The target was the ribonuclease VapC from Planctomycetota.

Target sequence: MIVVDASVAAKWLLPEAGEQEAQALLDSEERLAAPESIRIEVAGAVIKRYRSGKLEETDARSRCAFWQSLIDSRLQLFPVEALFDRAMALAFQLKHGLPDCLYLAAAGDIGAGLITADRTLFERGKAVHERITLLAGVDPH

Starting nanobody, numbered sequentially along its chain: QVQLVESGGGLVQPGRSLRLSCAASGYTSSFIFFAWYRQAPGKQRELVASILQGRTRNYADSVKGRFTISRDNGKNTVYLQMNSLKPEDTAVYYCNVNFEDYWGQGTQVTVSS

The predicted pose of the binder on its target:
Amino acid sequence: MIVVDASVAAKWLLPEAGEQEAQALLDSEERLAAPESIRIEVAGAVIKRYRSGKLEETDARSRCAFWQSLIDSRLQLFPVEALFDRAMALAFQLKHGLPDCLYLAAAGDIGAGLITADRTLFERGKAVHERITLLAGVDPH
Amino acid sequence: QVQLVESGGGLVQPGRSLRLSCAASGYTSSFIFFAWYRQAPGKQRELVASILQGRTRNYADSVKGRFTISRDNGKNTVYLQMNSLKPEDTAVYYCNVNFEDYWGQGTQVTVSS
Repeated sequence: MIVVDASVAAKWLLPEAGEQEAQALLDSEERLAAPESIRIEVAGAVIKRYRSGKLEETDARSRCAFWQSLIDSRLQLFPVEALFDRAMALAFQLKHGLPDCLYLAAAGDIGAGLITADRTLFERGKAVHERITLLAGVDPH
Repeated sequence: QVQLVESGGGLVQPGRSLRLSCAASGYTSSFIFFAWYRQAPGKQRELVASILQGRTRNYADSVKGRFTISRDNGKNTVYLQMNSLKPEDTAVYYCNVNFEDYWGQGTQVTVSS
């Protein structure tokens, strides 16, 4: 079981650098997990593209429907309230944003690896989680 | 390697019908989502129709009621039935799987008297 964050999951809906590597996670037999907050974070990224005129309404609705299907079929979600106190402690310890610390808390609780495309989370998260990996293919050349 | 082959385009008069096909091959991933996009000269590619898990369909307002997306059961083939065609439907039509950045050559649809 592997915890993925919103930076990885967003690549399934909004292709960019690292999209092929993120797709490989979906194609694997590995169970994927996340805090339930990922539901809003990833859908929010699609809605942001719609609001800025980068996606038309029908396209944005289709991407959100696909996201709901991926959640239902591929992700095990963990309640935010079960992670909150530990995520808060990590946010203070690492001087890092609370939403990202929910992913660290989830990975720690279930003894899983964490894959992120966020270099800052990767660099800071190493201090508390040995099994943190930066998604390949996300670095500019 | 993934390949998408669109077919069924052509030159037709307004009010006529066409049926487009997309054959998907070389996939190692699950096909959950199919879409048809179109691109007219000088315009950006736009989503026309989509089908999720073979059941849930979405359409652009400009084609709703005239176009129908469907999928062969157990096959990686998706169709676009285009009825009551209008000159503004003139474009190259592309299929897409799971919003991946893989595109075929497309199939030209031209609606002209």

Nothing was measured in a lab, so every structure and effect here was a computed prediction.

On a quick pass, N58D+E100I seemed to help predicted binding greatly. In CDR2, N58 had only grazed target T58 and S62, whereas D58 formed a salt bridge with target R61. In CDR3, E100 had rested against target Q23, while I100 just brushed target E19. Binder S29 also gained a hydrogen bond to target D27. Adding a negative charge beside an arginine and removing one near a glutamate could both have helped, and the pair became the incumbent.

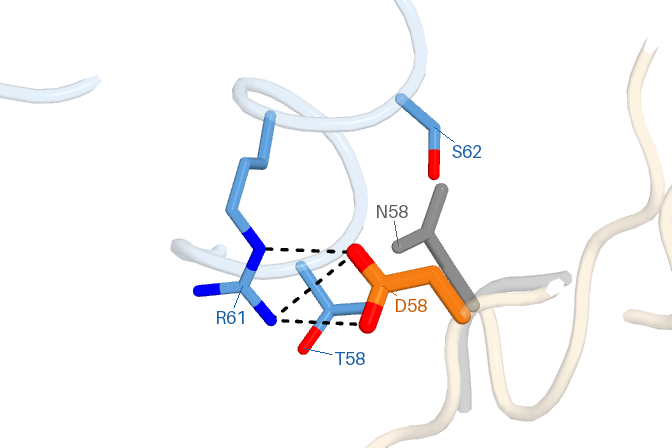
N58D, with the old side chain in gray, the new one in orange, and target T58, R61 and S62 in blue. Only one of the repeated predictions is pictured each time, with dashes for its possible hydrogen bonds; only those that persist from model to model count as bonds in the text.

The L52S+N98V variant, set against the incumbent, was predicted to be a far weaker binder. L52 in CDR2 had covered target A65, F66 and S69, and N98 in CDR3 had also met target F66. The variant could not be placed reliably, so its contacts were unknown. Serine may have withdrawn nonpolar cover, or branched valine may have fitted poorly beside the ring. Neither change was kept.

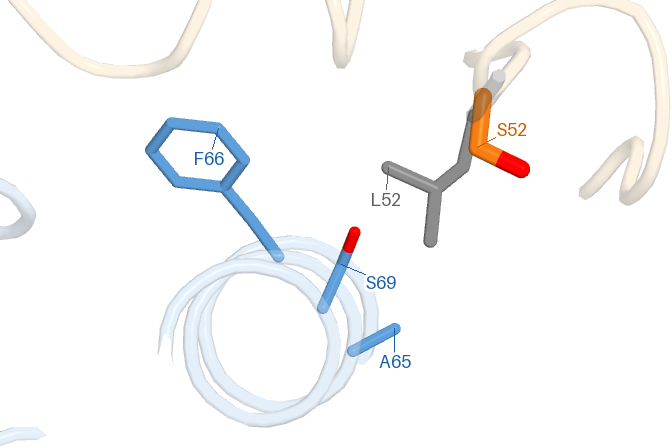
L52S laid onto the earlier design's pose, beside target A65, F66 and S69.

The modelled effect of F33Y+D58N on binding was a large reduction, and the incumbent stood. F33 in CDR1 had lain against target S62 and F66, where tyrosine would have needed room and a partner for its hydroxyl. Asparagine at 58 removed the charge that had paired with target R61. With no dependable pose for the variant, either explanation remained possible.

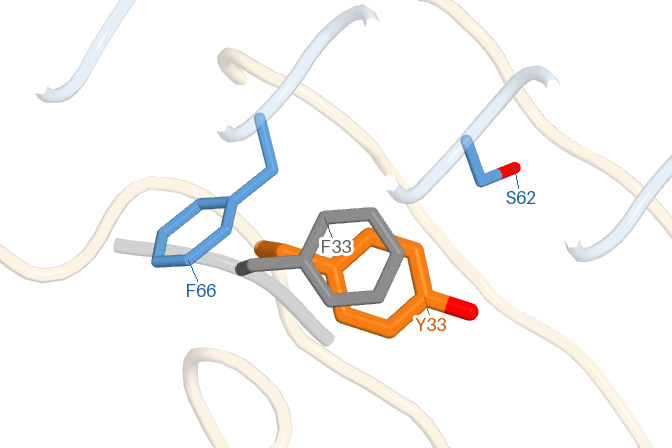
F33Y with target S62 and F66.

F33L likely made the nanobody a tighter binder than the incumbent, according to the prediction. Leucine kept the contacts with target S62 and F66 while its neighbours adjusted: binder I32 reached target L70, binder Y37 gained a hydrogen bond to target R63, and binder D58 settled against target T58. Although binder L52 lost target F66 and S69, the smaller hydrophobic side chain apparently let the surfaces seat better. F33L was carried forward.

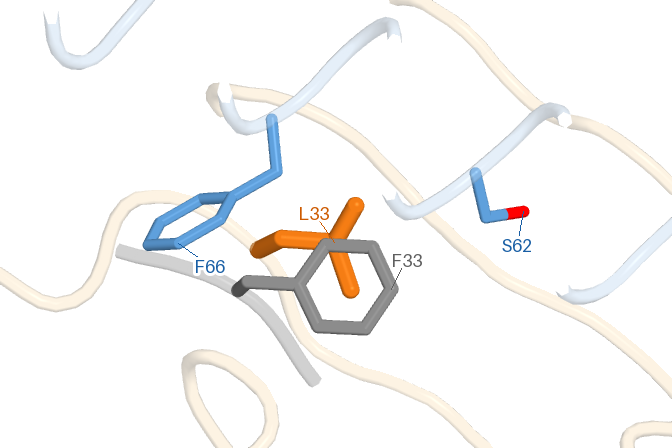
F33L beside target S62 and F66.

Applied to this binder, S29A was predicted to be roughly neutral. The CDR1 serine had formed a hydrogen bond with target D27, which alanine, lacking a hydroxyl, only skimmed. That bond seemed to be worth little, as is common when water can satisfy the same polar groups. The incumbent kept S29.

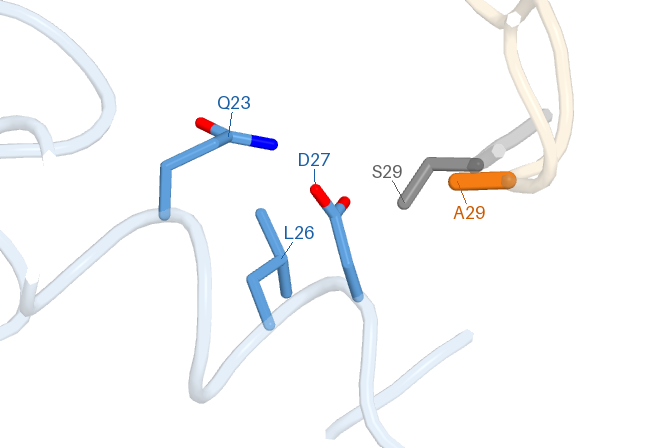
S29A near target Q23, L26 and D27.

The computed interaction between the target and the S29G+D58T variant suffered badly. Glycine at 29 lost the bond to target D27, and the pose shifted: binder position 58 left target T58 and R61 to lie against target F66 and L70. Binder I32 lost target L70, and binder Y59 lost its backbone hydrogen bond to target T58. Since alanine had been tolerated at 29, the missing salt bridge was the likelier cause, though glycine could also have loosened CDR1. Both changes were dropped.

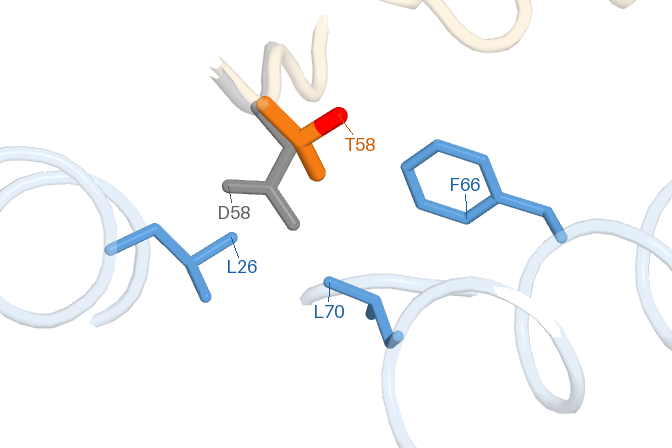
D58T with target L26, F66 and L70, the old binder laid onto the new pose.

At a first look, Y59L+D101T seemed to hurt predicted binding severely, and it was set aside. Y59 in CDR2 had made the backbone bond to target T58, while D101 in CDR3 had sat near the like charge of target E19. Threonine should have eased that repulsion, but no trustworthy pose emerged, and the contacts left the loss unexplained.

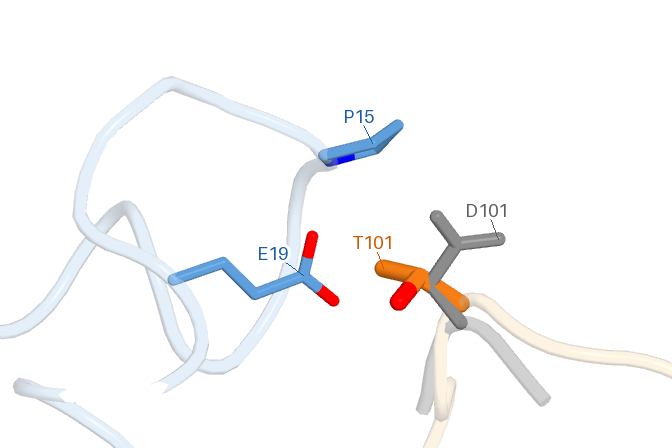
D101T laid onto the earlier design's pose, near target P15 and E19.

The D58N+F99Y variant was modelled as a much weaker binder than the incumbent. In CDR3, F99 had nestled against target S62, R63 and F66. Tyrosine kept all of these and added a hydrogen bond to that serine. However, N58 gave up the salt bridge and merely brushed target S62, while binder L33 lost target S62 and binder Y59 lost its backbone bond. The new hydrogen bond evidently did not compensate, and the pair was discarded.

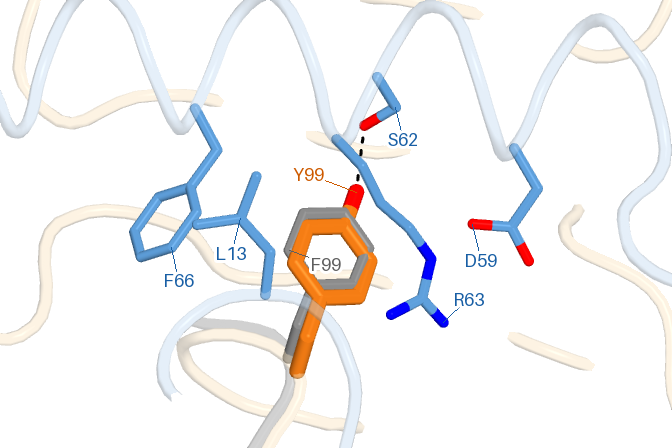
F99Y among target L13, D59, S62, R63 and F66.

The predicted effect of Q53K+D58N on binding, judged against the incumbent, was a reduction. Q53 in CDR2 had scarcely reached target S69, and lysine found no lasting partner. N58 again lost the bridge to target R61, keeping only faint contact with target T58 and S62. Because position 53 had touched so little, the lost charge pairing seemed the better explanation. The incumbent stayed.

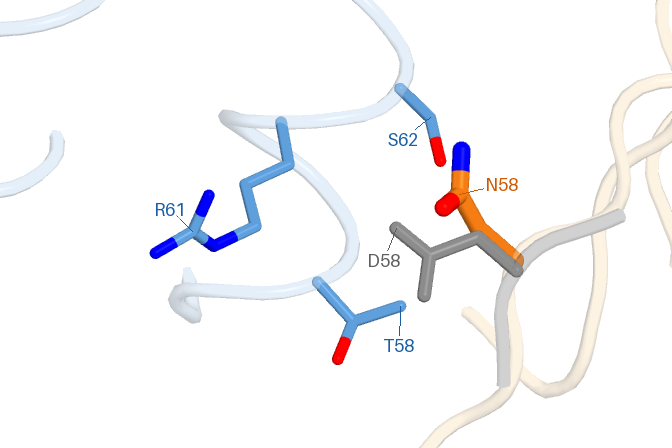
D58N with target T58, R61 and S62.

Y59D+D101S was expected to make the nanobody a looser binder. S101 replaced the repulsion from target E19 with a hydrogen bond, which looked favorable locally. But the binder's new D59 lost the backbone bond to target T58, and neighbouring binder D58 lost both that threonine and its salt bridge with target R61. Disturbing CDR2 plausibly cost more than CDR3 gained, and neither change was retained.

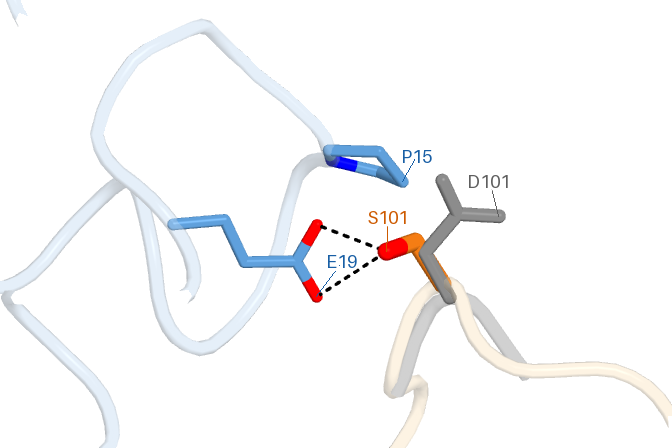
D101S near target P15 and E19.

Applied to the incumbent, F99Y+D101N was predicted to be strongly detrimental and was not adopted. N101 lay against target P15 and E19 and hydrogen-bonded to the latter. Y99 again bonded to target S62, and again binder L33 lost that serine and binder Y59 lost its backbone bond. The same losses had now appeared with D58 intact, suggesting that the added hydroxyl unsettled a site better suited to phenylalanine.

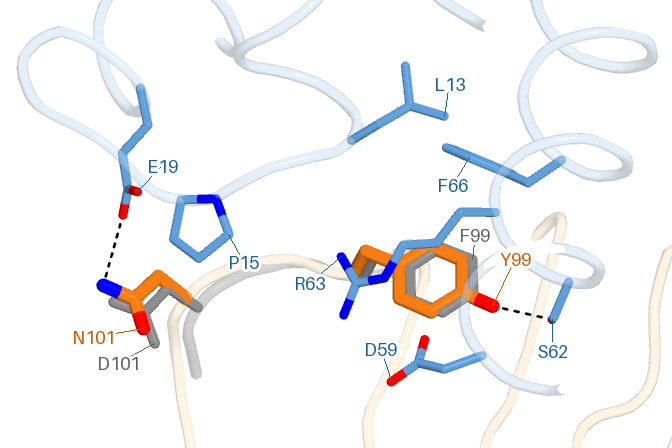
F99Y+D101N with target residues including P15, E19, S62, R63 and F66.

The modelled interaction between the target and the S50R+I100Q variant suffered heavily. Small S50 in CDR2 had hydrogen-bonded to target S62, whereas I100 had only skirted target E19 and Q23. A long, positive arginine may have been hard to accommodate near target R61 and R63, but there was no reliable pose to confirm this. The incumbent was unchanged.

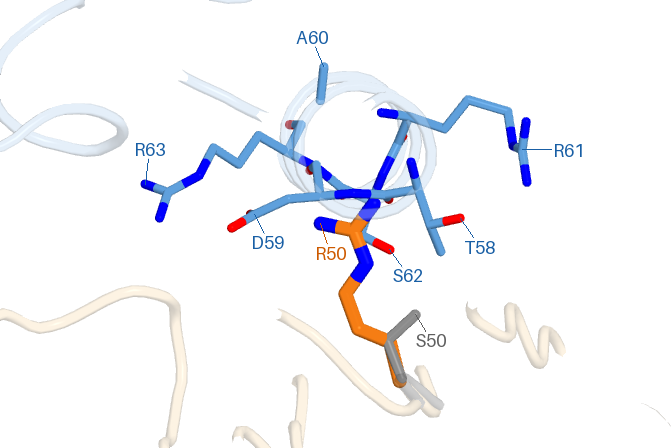
S50R laid onto the earlier design's pose, beside target T58 through R63.

A quick pass on L52F suggested great harm to predicted binding. L52 had rested on target A65, and the larger ring spread onto target S62 and F66 as well, while binder L33 lost its contact with that serine. Touching more of the target was therefore no guarantee of a better fit, and the ring probably crowded a surface that its neighbours already served. Leucine was kept.

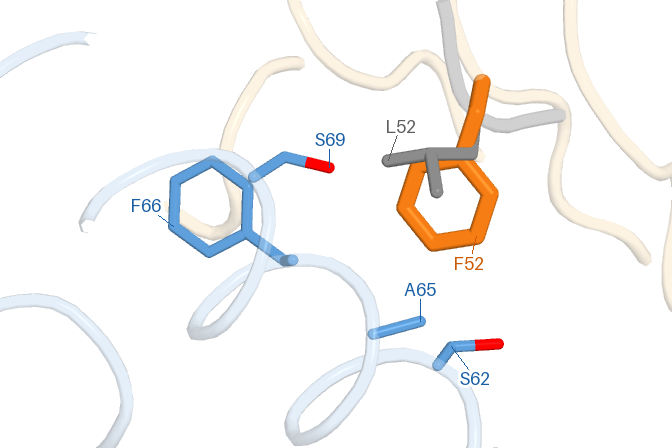
L52F with target S62, A65, F66 and S69.

The R55G+D101N variant, set against the incumbent, was a stronger binder in the prediction. Position 55 in CDR2 had no persistent target contact as either arginine or glycine. At 101, a neutral amide of similar size replaced the carboxylate, resting against target E19 and hydrogen-bonding to it. This offered the clearest explanation, and suggested that accompanying changes had masked a benefit at 101 in earlier rounds, although glycine might also have helped by reshaping its loop. The pair joined the incumbent.

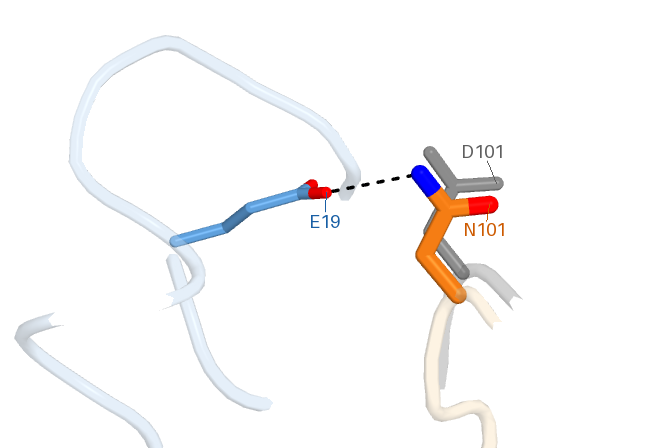
D101N beside target E19.

The computed effect of F99S+I100V on binding was a steep reduction. Where F99 had spanned target S62, R63 and F66, serine reached only the arginine, and binder D58 also slipped off target T58. Valine at 100 grazed target Q23 just as isoleucine had. Losing the aromatic ring was thus the probable cause, and both changes were rejected.

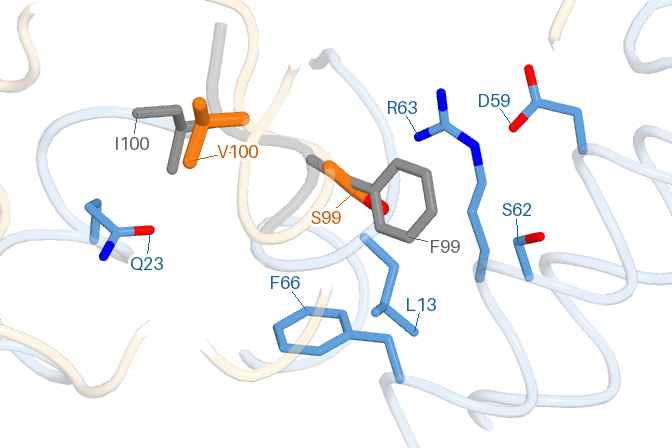
F99S+I100V with target residues including Q23, S62, R63 and F66.

Y27F likely left the nanobody neither tighter nor looser, as modelled. Removing the hydroxyl from this CDR1 residue erased its hydrogen bond to target Q23, and phenylalanine made no consistent contact. As at position 29, a polar contact with this stretch of the target appeared dispensable. The incumbent kept Y27.

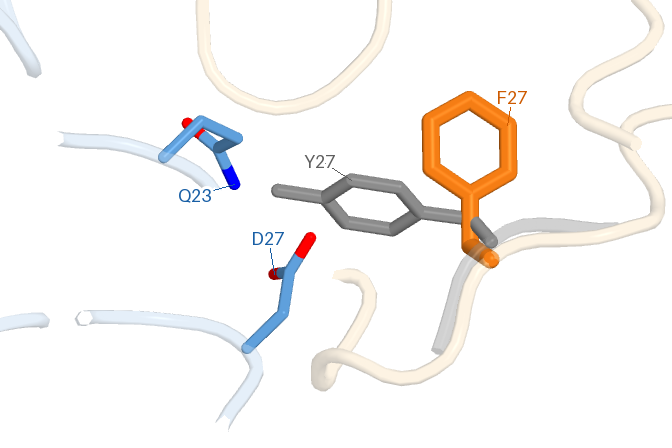
Y27F near target Q23 and D27.

The best design overall carried F33L+R55G+N58D+E100I+D101N. It was predicted to bind far better than the starting nanobody, with a confidently modelled interface.

Final sequence: QVQLVESGGGLVQPGRSLRLSCAASGYTSSFILFAWYRQAPGKQRELVASILQGGTRDYADSVKGRFTISRDNGKNTVYLQMNSLKPEDTAVYYCNVNFINYWGQGTQVTVSS

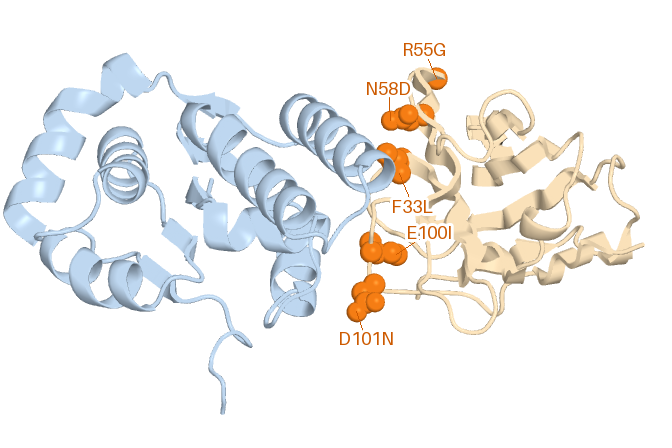
The whole final complex, with the target in pale blue, the binder in pale orange, and side chains that differ from the start as orange spheres.

The predictions favored a binder that covered the helical surface around target F66 with well-sized hydrophobic side chains: phenylalanine at 99, and leucine rather than phenylalanine at 33 and 52, supported by I32 and N98. Around that patch, they favored complementing the target's charges, with aspartate at 58 facing target R61 and neutral residues at 100 and 101 near target E19, the latter able to donate a hydrogen bond. These charge preferences were inferred from paired changes. Binder S50 supplied a small polar partner for target S62, while framework Y37 and L47, never varied, lay against target D59.

The designs that fared worse added bulk at 50 or 52, shrank 52 or 99 to serine, put tyrosine at 33 or 99, or replaced binder D58 or Y59, though of these only L52F was tested alone. The hydrogen bonds from binder Y27 and S29 each mattered little. Overall, the predictions favored preserving the hydrophobic fit and the salt bridge over adding contacts at their expense.